Substitutions in a nanobody against a DUF3768 domain

The surface this nanobody covers, on a DUF3768 domain-containing protein from Roseobacteraceae, is made of strands, neighboring loops and a helical patch. It mixes hydrophobic side chains with glutamines, glycines and positively charged residues. Every structure and outcome described here is a model's prediction, and none has been checked in the laboratory.

Target sequence: MAQSDFILTEEEQDAARIGQIAAQNDAFRTSGGQDRVVKGQLVMTRGVAALSPDVIGMLVQRLVTFDDFTEENDPYGDHCFGVIRFCEAGTEHRFFWKIDLFDVAYQFGSEDAANAEVTRRVLTLMLPEEY

Starting nanobody sequence: QVQLQESGGGLVQAGGSLRLSCAASGGIFSFFTMGWFRQAPGKEREFVAASNASGDDTYYADSVRGRFTISRDNAKNTVYLEMNSLKPEDTAVYYCAAGLGSDDTVYDEEIYLFWGQGTQVTVSS

Predicted starting complex, target first:
Amino acid sequence: MAQSDFILTEEEQDAARIGQIAAQNDAFRTSGGQDRVVKGQLVMTRGVAALSPDVIGMLVQRLVTFDDFTEENDPYGDHCFGVIRFCEAGTEHRFFWKIDLFDVAYQFGSEDAANAEVTRRVLTLMLPEEY
Amino acid sequence: QVQLQESGGGLVQAGGSLRLSCAASGGIFSFFTMGWFRQAPGKEREFVAASNASGDDTYYADSVRGRFTISRDNAKNTVYLEMNSLKPEDTAVYYCAAGLGSDDTVYDEEIYLFWGQGTQVTVSS
């Protein structure tokens, strides 16, 4: 095996790191926050928490199955944001979710976002006006 | 429509056993961490036990470890708390709760989104 196969360019290193972050964000979100390695919590804004239990349940179901990542809504490819739409009682609603990455004490930003051991995620479900 | 309803509470002698049940409506039970909390008169509500969505992992407060067992039946949308070797200190209103979080947050009330109305457990000497 050639020696150069182990030396990545800066561009290849950045892409690999983004891919690791995206995979960890996906593992956290699709497990409903219950992944054994990628740890954190899910929270709701006041506006989302005021919705009916059925709407909240549907929102959580849509969150964990979300796969609509495009260049427009996920330009960096790190899977840290998405828009969920659905109709309730004749009214179309939009919700945002985002993942913020913290240190293990949830006090400051993560020291190494691609390293799950030192990172804790907070996924927030929110109304667009609460962004 | 997602509602949690506890049952199985009552009066029992110290050393006795009770089994609490919590039935969920709304059809999303299998996504949630399910927890039991309790509140004695004049005290803050405290964590008792939790089960992750699959039921493969369970968590207990130190005061109940070895005496209480949480289990869940996702086909019936029901979580159970089997309480053995009951003590007068276990007297409280017991609440079922559903939430989302990793194993380091399941003890915190703040991750729980839905709550039942509670069932009274009274343990007499």
């Amino acid at each position: 095996m050639a020696q150069s196969d182990f030396i990545l360019t800066e561009e290849e290193q950045d892409a690999a790191r983004i891919g690791q972050i995206a995979a960890q964000n996906d593992a956290f979100r699709t497990s409903g926050g219950q992944d054994r390695v990628v740890k954190g919590q899910l929270v709701m804004t006041r506006g989302v928490a005021a919705l009916s239990p059925d709407v909240i349940g549907m929102l959580v179901q849509r969150l964990v199955t979300f796969d609509d990542f495009t260049e427009e809504n996920d330009p960096y490819g790190d899977h840290c944001f998405g828009v969920i739409r659905f109709c309730e009682a004749g009214t179309e609603h939009r919700f945002f979710w985002k993942i913020d990455l913290f240190d293990v004490a949830y006090q400051f930003g993560s020291e190494d976002a691609a390293n799950a051991e030192v990172t804790r995620r907070v996924l927030t479900l929110m109304l667009p006006e609460e962004y | 429509q997602v509602q949690l309803q506890e049952s199985g509470g009552g009066l029992v002698q110290a050393g006795g056993s009770l089994r609490l049940s919590c039935a969920a409506s709304g059809g999303i039970f299998s996504f949630f961490t399910m927890g039991w909390f309790r509140q004695a008169p004049g005290k803050e509500r405290e964590f008792v036990a939790a089960s992750n969505a699959s039921g493969d992992d369970t968590y207990y407060a130190d005061s109940v470890r070895g005496r209480f067992t949480i289990s869940r039946d996702n086909a019936k949308n029901t979580v159970y708390l089997e309480m053995n070797s009951l003590k007068p200190e276990d007297t409280a209103v017991y609440y079922c709760a559903a939430g989302l979080g990793s194993d380091d947050t399941v003890y915190d009330e703040e991750i729980y989104l839905f709550w039942g109305q509670g069932t009274q457990v009274t343990v007499s000497s």

Residues are numbered sequentially along each chain, without an antibody numbering scheme. All substitutions are in the binder, and each mutant is made from and compared with the incumbent, the best design up to that point.

1. Is T105V bad news for binding? No, good news: predicted binding rises sharply. In CDR3, the binder's T105 only grazes target G40, Q41 and Y106, whereas valine settles against Y106. The two side chains have nearly the same shape, but valine has a methyl in place of the hydroxyl, which probably makes it a better neighbor for an aromatic ring. This mutant becomes the incumbent.

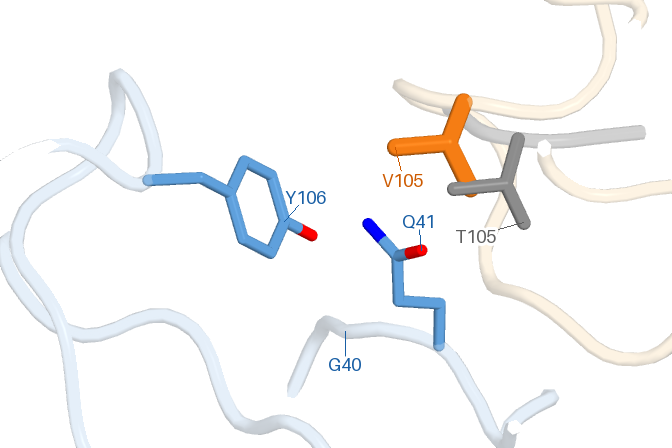
T105V beside target G40, Q41 and Y106, with the old side chain in gray, the new one in orange and target residues in blue. Each close-up shows one of several predicted models, with close polar atoms joined by dashes; the description keeps to bonds found in a majority of the models.

2. Is L100F together with D104N an upgrade? No, it is predicted to be a large downgrade. In CDR3, L100 rests against target L42 and shares a backbone hydrogen bond with it. Phenylalanine keeps the packing and reaches M44, but loses that bond. D104 lies against target K39 and forms a salt bridge with R120, while the neutral asparagine holds no lasting contact.

Elsewhere, the binder's A53 and D103 gain packing with target Q34 and K39 respectively, but its S102 loses a backbone bond to G33 and its packing with K39. Either substitution could be responsible for the drop, and neither is kept.

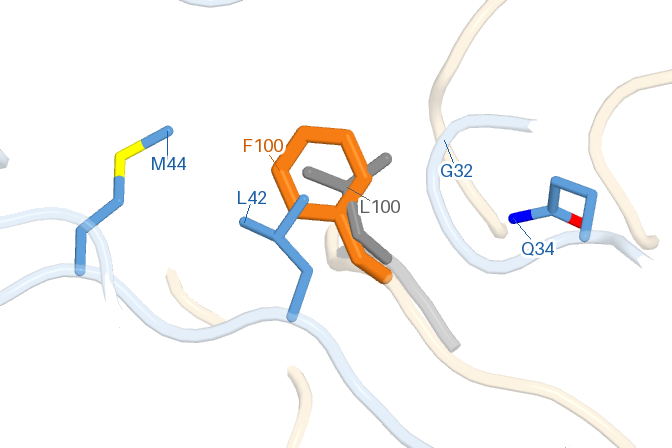
L100F with target G32, Q34, L42 and M44.

3. Which binds more tightly, the S102D mutant or the incumbent? The incumbent, by a wide predicted margin. S102 in CDR3 pairs its backbone with those of target G33 and G40, makes a further hydrogen bond to the G40 backbone and nestles against K39. With aspartate, the model finds no reliable binding arrangement. A small hydroxyl probably suits this close approach to the target's main chain better than a larger, charged carboxylate, even with a lysine nearby.

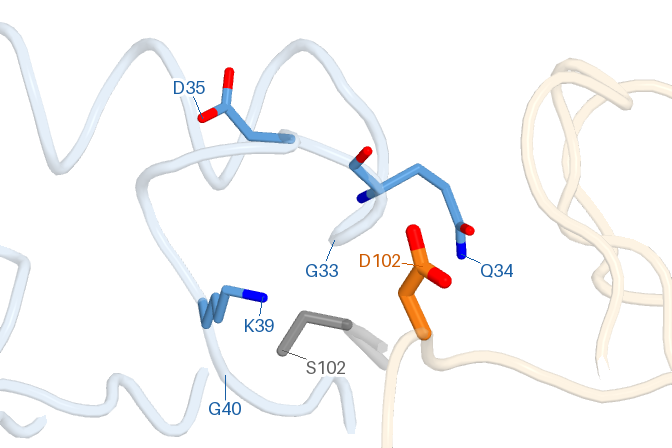
S102D among target G33, Q34, D35, K39 and G40.

4. Are F31N and T33A, taken together, harmful or helpful to the complex? Helpful, according to the prediction. Both sit in CDR1. F31 hydrogen-bonds through its backbone to target Q34 and leans on V60, Q61 and V64, while asparagine merely brushes Q34. Position 33 hardly touches Q34 as either threonine or alanine.

The binder's I28 also leaves target G57, but its framework residue V2 gains packing with P53 and a backbone hydrogen bond to D54, and its A53 comes against Q34. The local losses do not explain an improvement, though a shift in how the binder sits might. Both substitutions are carried forward, with no way to divide the credit.

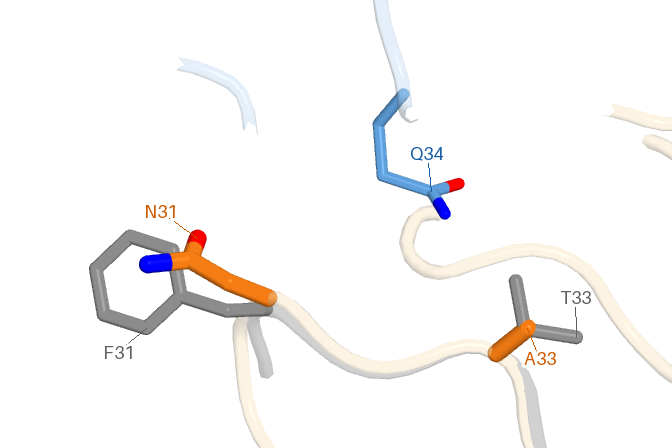
F31N and T33A near target Q34, with the old binder laid onto the new pose.

5. Does D104Q spell trouble for binding? Yes, predicted binding suffers badly. In the incumbent, D104 hydrogen-bonds to target Y106 and forms the salt bridge with R120. The glutamine mutant cannot be placed on the target with confidence. Its side chain is both longer and uncharged, so either altered reach or the loss of attraction to the arginine could matter.

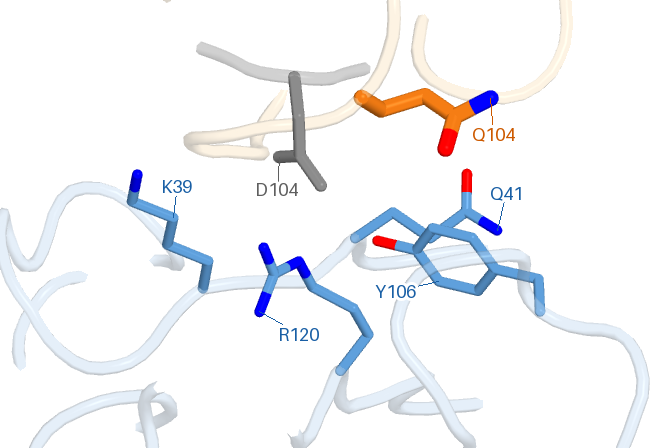
D104Q with target K39, Q41, Y106 and R120.

6. Is D104N on its own an upgrade? No, the model makes it a steep downgrade. Asparagine is almost the same size as the aspartate that engages target Y106 and R120, yet no dependable pose emerges. This points to the negative charge as the important feature. It also suggests that D104N could account for the drop in mutant 2, although the surrounding sequence has changed since.

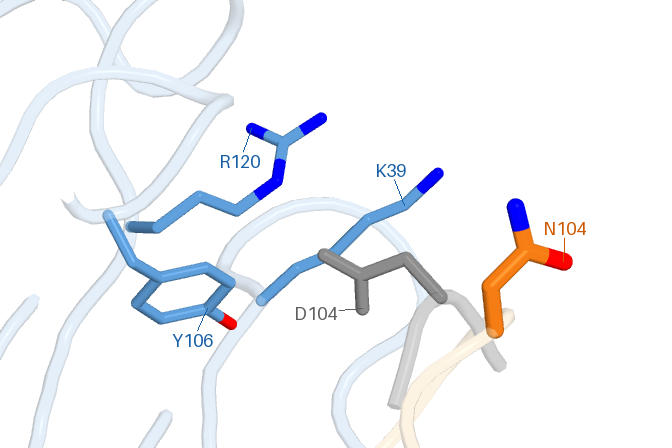
D104N with target K39, Y106 and R120.

7. Compare the mutant carrying S102Q and L113F with the incumbent: which binds more tightly? The incumbent is expected to, by far. The substitutions enlarge two CDR3 residues: S102, bonded to the backbone of target G33 and G40, and L113, which lies against target L42 and M44. The mutant's position on the target is left uncertain. Crowding at 102 would agree with the aspartate result, but the phenylalanine may also fit poorly.

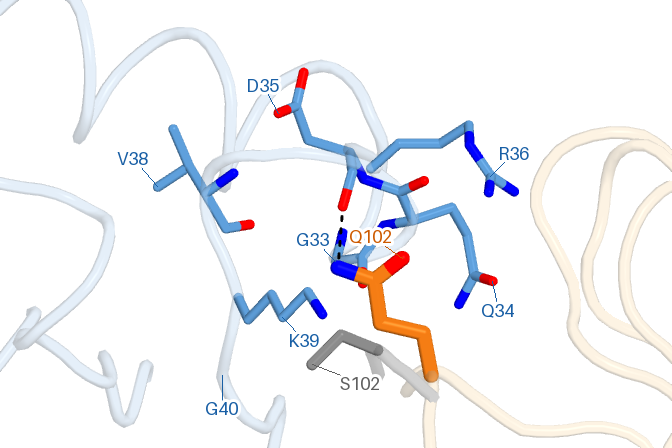
S102Q beside target G33, Q34, K39 and G40.

8. Does I111L harm or help the complex? It is predicted to do serious harm. I111 in CDR3 packs against target Q41, and the leucine mutant yields no trustworthy pose. The two residues have the same size and similar hydrophobicity, so that contact alone does not explain so large an effect. Isoleucine branches closer to the backbone, which may matter for the fit or for the shape of the loop.

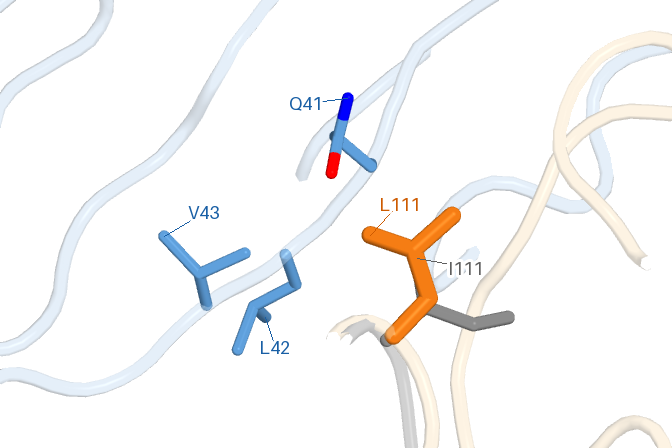
I111L near target Q41, L42 and V43, with the mutant laid onto the earlier design's pose.

9. Is V105T bad news for binding? Yes, computed binding falls a long way. By now the binder's V105 rests against both target Q41 and Y106, and with threonine back the model cannot settle on a complex. This mirrors mutant 1 and strengthens the inference that the spot prefers a methyl to a hydroxyl.

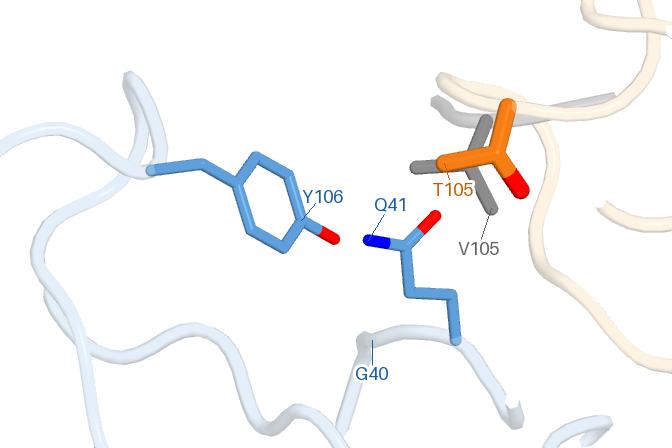
V105T beside target G40, Q41 and Y106.

10. Would D104Y be an upgrade? No, a major downgrade is predicted. The aspartate's links to target Y106 and R120 give way to a mutant with no convincing pose. Tyrosine can form hydrogen bonds and stack against an arginine, but it is bulky and neutral. Like glutamine and asparagine, it lacks the charge that this site appears to need.

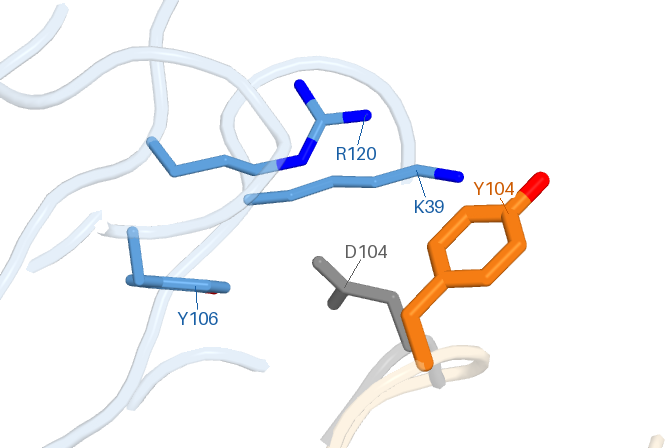
D104Y near target K39, Y106 and R120, with the mutant laid onto the earlier design's pose.

11. Which holds the target more tightly, the mutant with L100Y and G101D or the incumbent? The incumbent does, and the predicted gap is wide. L100 now touches target G32, L42 and V60 and keeps its backbone bond with L42, while its CDR3 neighbor G101 bonds through its backbone to target Q34. The double mutant has no well-defined placement. Both substitutions add bulk where the loop runs close to the target, and this mutant alone cannot separate their effects.

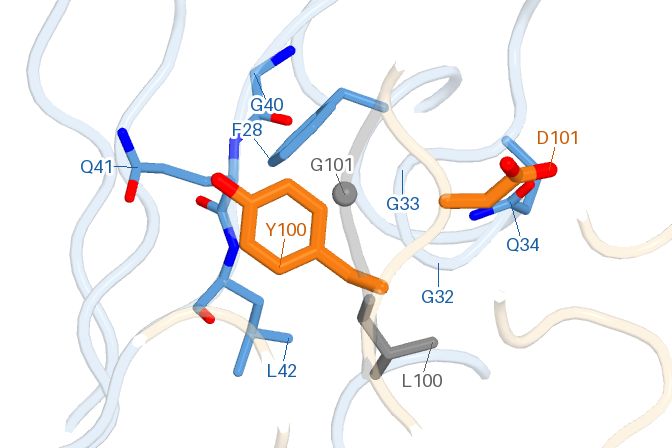
L100Y and G101D among target F28, G32, Q34 and L42, with the mutant laid onto the earlier design's pose.

12. Is L100Y by itself harmful or helpful? Neither: it is predicted to be roughly neutral. Tyrosine retains the leucine's contacts with target G32, L42 and V60, including the backbone bond with L42. It also reaches F28 and L63 and hydrogen-bonds to the backbone of R29. There seems to be room for a ring, but the extra contacts bring no clear gain, so leucine stays. G101D is now the likely cause of the drop in mutant 11.

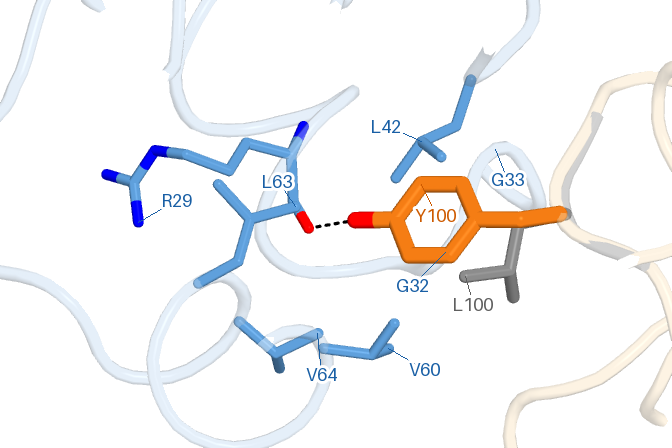
L100Y with target R29, G32, L42, V60 and L63.

13. Is combining S102G with D104L bad news? Yes, binding is expected to suffer severely. Glycine removes the hydroxyl of S102, which sits by target G33, K39 and G40, and makes the loop more flexible. Leucine can reproduce neither the hydrogen bond from D104 to target Y106 nor its salt bridge with R120. No credible pose results. The lost charge could be enough, so the effect of glycine alone remains unknown.

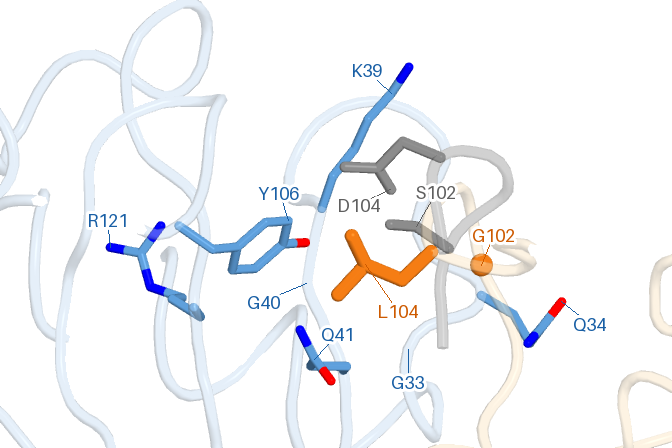
S102G and D104L near target G33, K39, G40 and Y106, with the mutant laid onto the earlier design's pose.

14. Is A33T with D108R an upgrade? Yes, a predicted upgrade. In CDR1, A33 only skims target Q34, and the restored threonine hydrogen-bonds to it. In CDR3, D108 scarcely meets target Q41, and the longer arginine forms a hydrogen bond there. The binder's G101 loses its backbone bond to Q34. Glutamine's amide is a good partner for either new side chain, so one or both may supply the gain. The pair joins the incumbent.

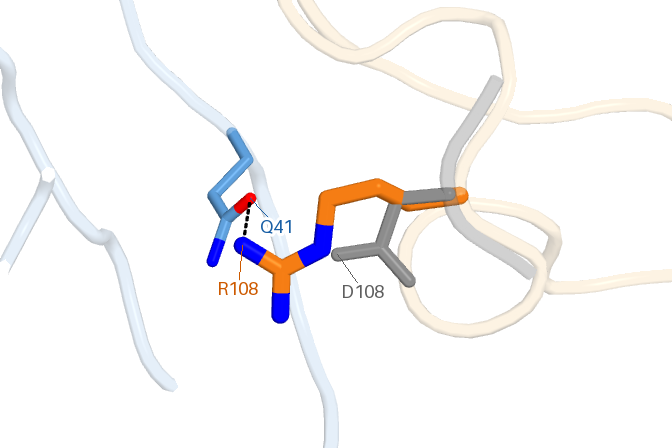
D108R beside target Q41.

15. Compare the mutant carrying D57E and G101P with the incumbent: which is the tighter binder? The prediction strongly favors the incumbent. D57 in CDR2 forms a salt bridge with target R36, and glutamate keeps the charge but lengthens the side chain. G101 lies in light contact with target G32, G33, Q34, G40 and Q41, and proline would stiffen the backbone there and remove its amide hydrogen. The mutant gives no reliable pose. A need for glycine at 101 would also fit mutant 11, but D57E may contribute.

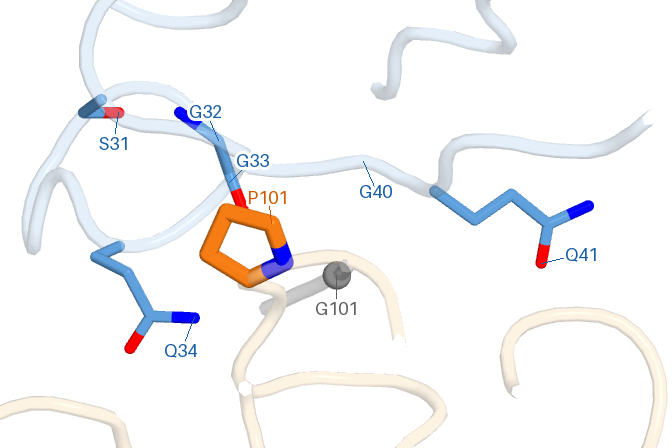
G101P among target G32, G33, Q34, G40 and Q41, with the mutant laid onto the earlier design's pose.

The best design overall is mutant 14, which has a confidently modelled interface and is predicted to bind far better than the starting nanobody. It carries F31N, T105V and D108R, with position 33 back at its original threonine.

Final nanobody sequence: QVQLQESGGGLVQAGGSLRLSCAASGGIFSNFTMGWFRQAPGKEREFVAASNASGDDTYYADSVRGRFTISRDNAKNTVYLEMNSLKPEDTAVYYCAAGLGSDDVVYREEIYLFWGQGTQVTVSS

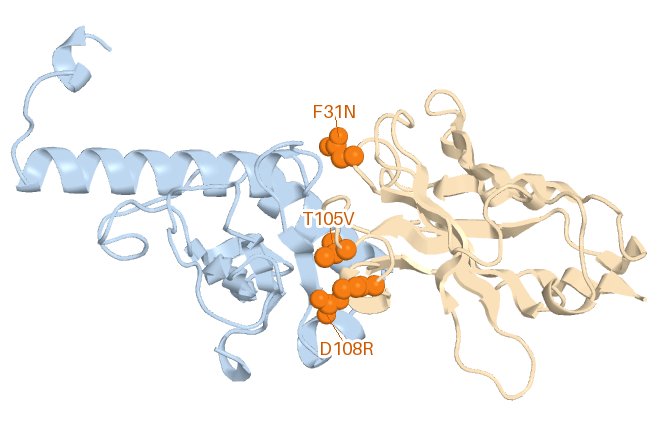
The final complex, with the target in pale blue, the binder in pale orange and the side chains that differ from the start as orange spheres.

What does this target want from a binder? The predictions favor a CDR3 that lies closely along target G40, Q41 and L42, with backbone hydrogen bonds from binder positions 100 and 102. They favor leucine or tyrosine at 100, probably glycine at 101, a small serine at 102, a negatively charged aspartate at 104 facing target R120, valine at 105 against target Y106, and isoleucine at 111 against target Q41.

Around that core, the binder's T33 and R108, favored as a pair, hydrogen-bond to target Q34 and Q41. Its D57 and D103 pair with target R36 and K39, and its V2, L113 and F114 supply hydrophobic packing, though none of these is varied alone. The predictions argue against neutralizing 104, enlarging 101 or 102, and assuming that a look-alike is safe, whether threonine at 105 or leucine at 111.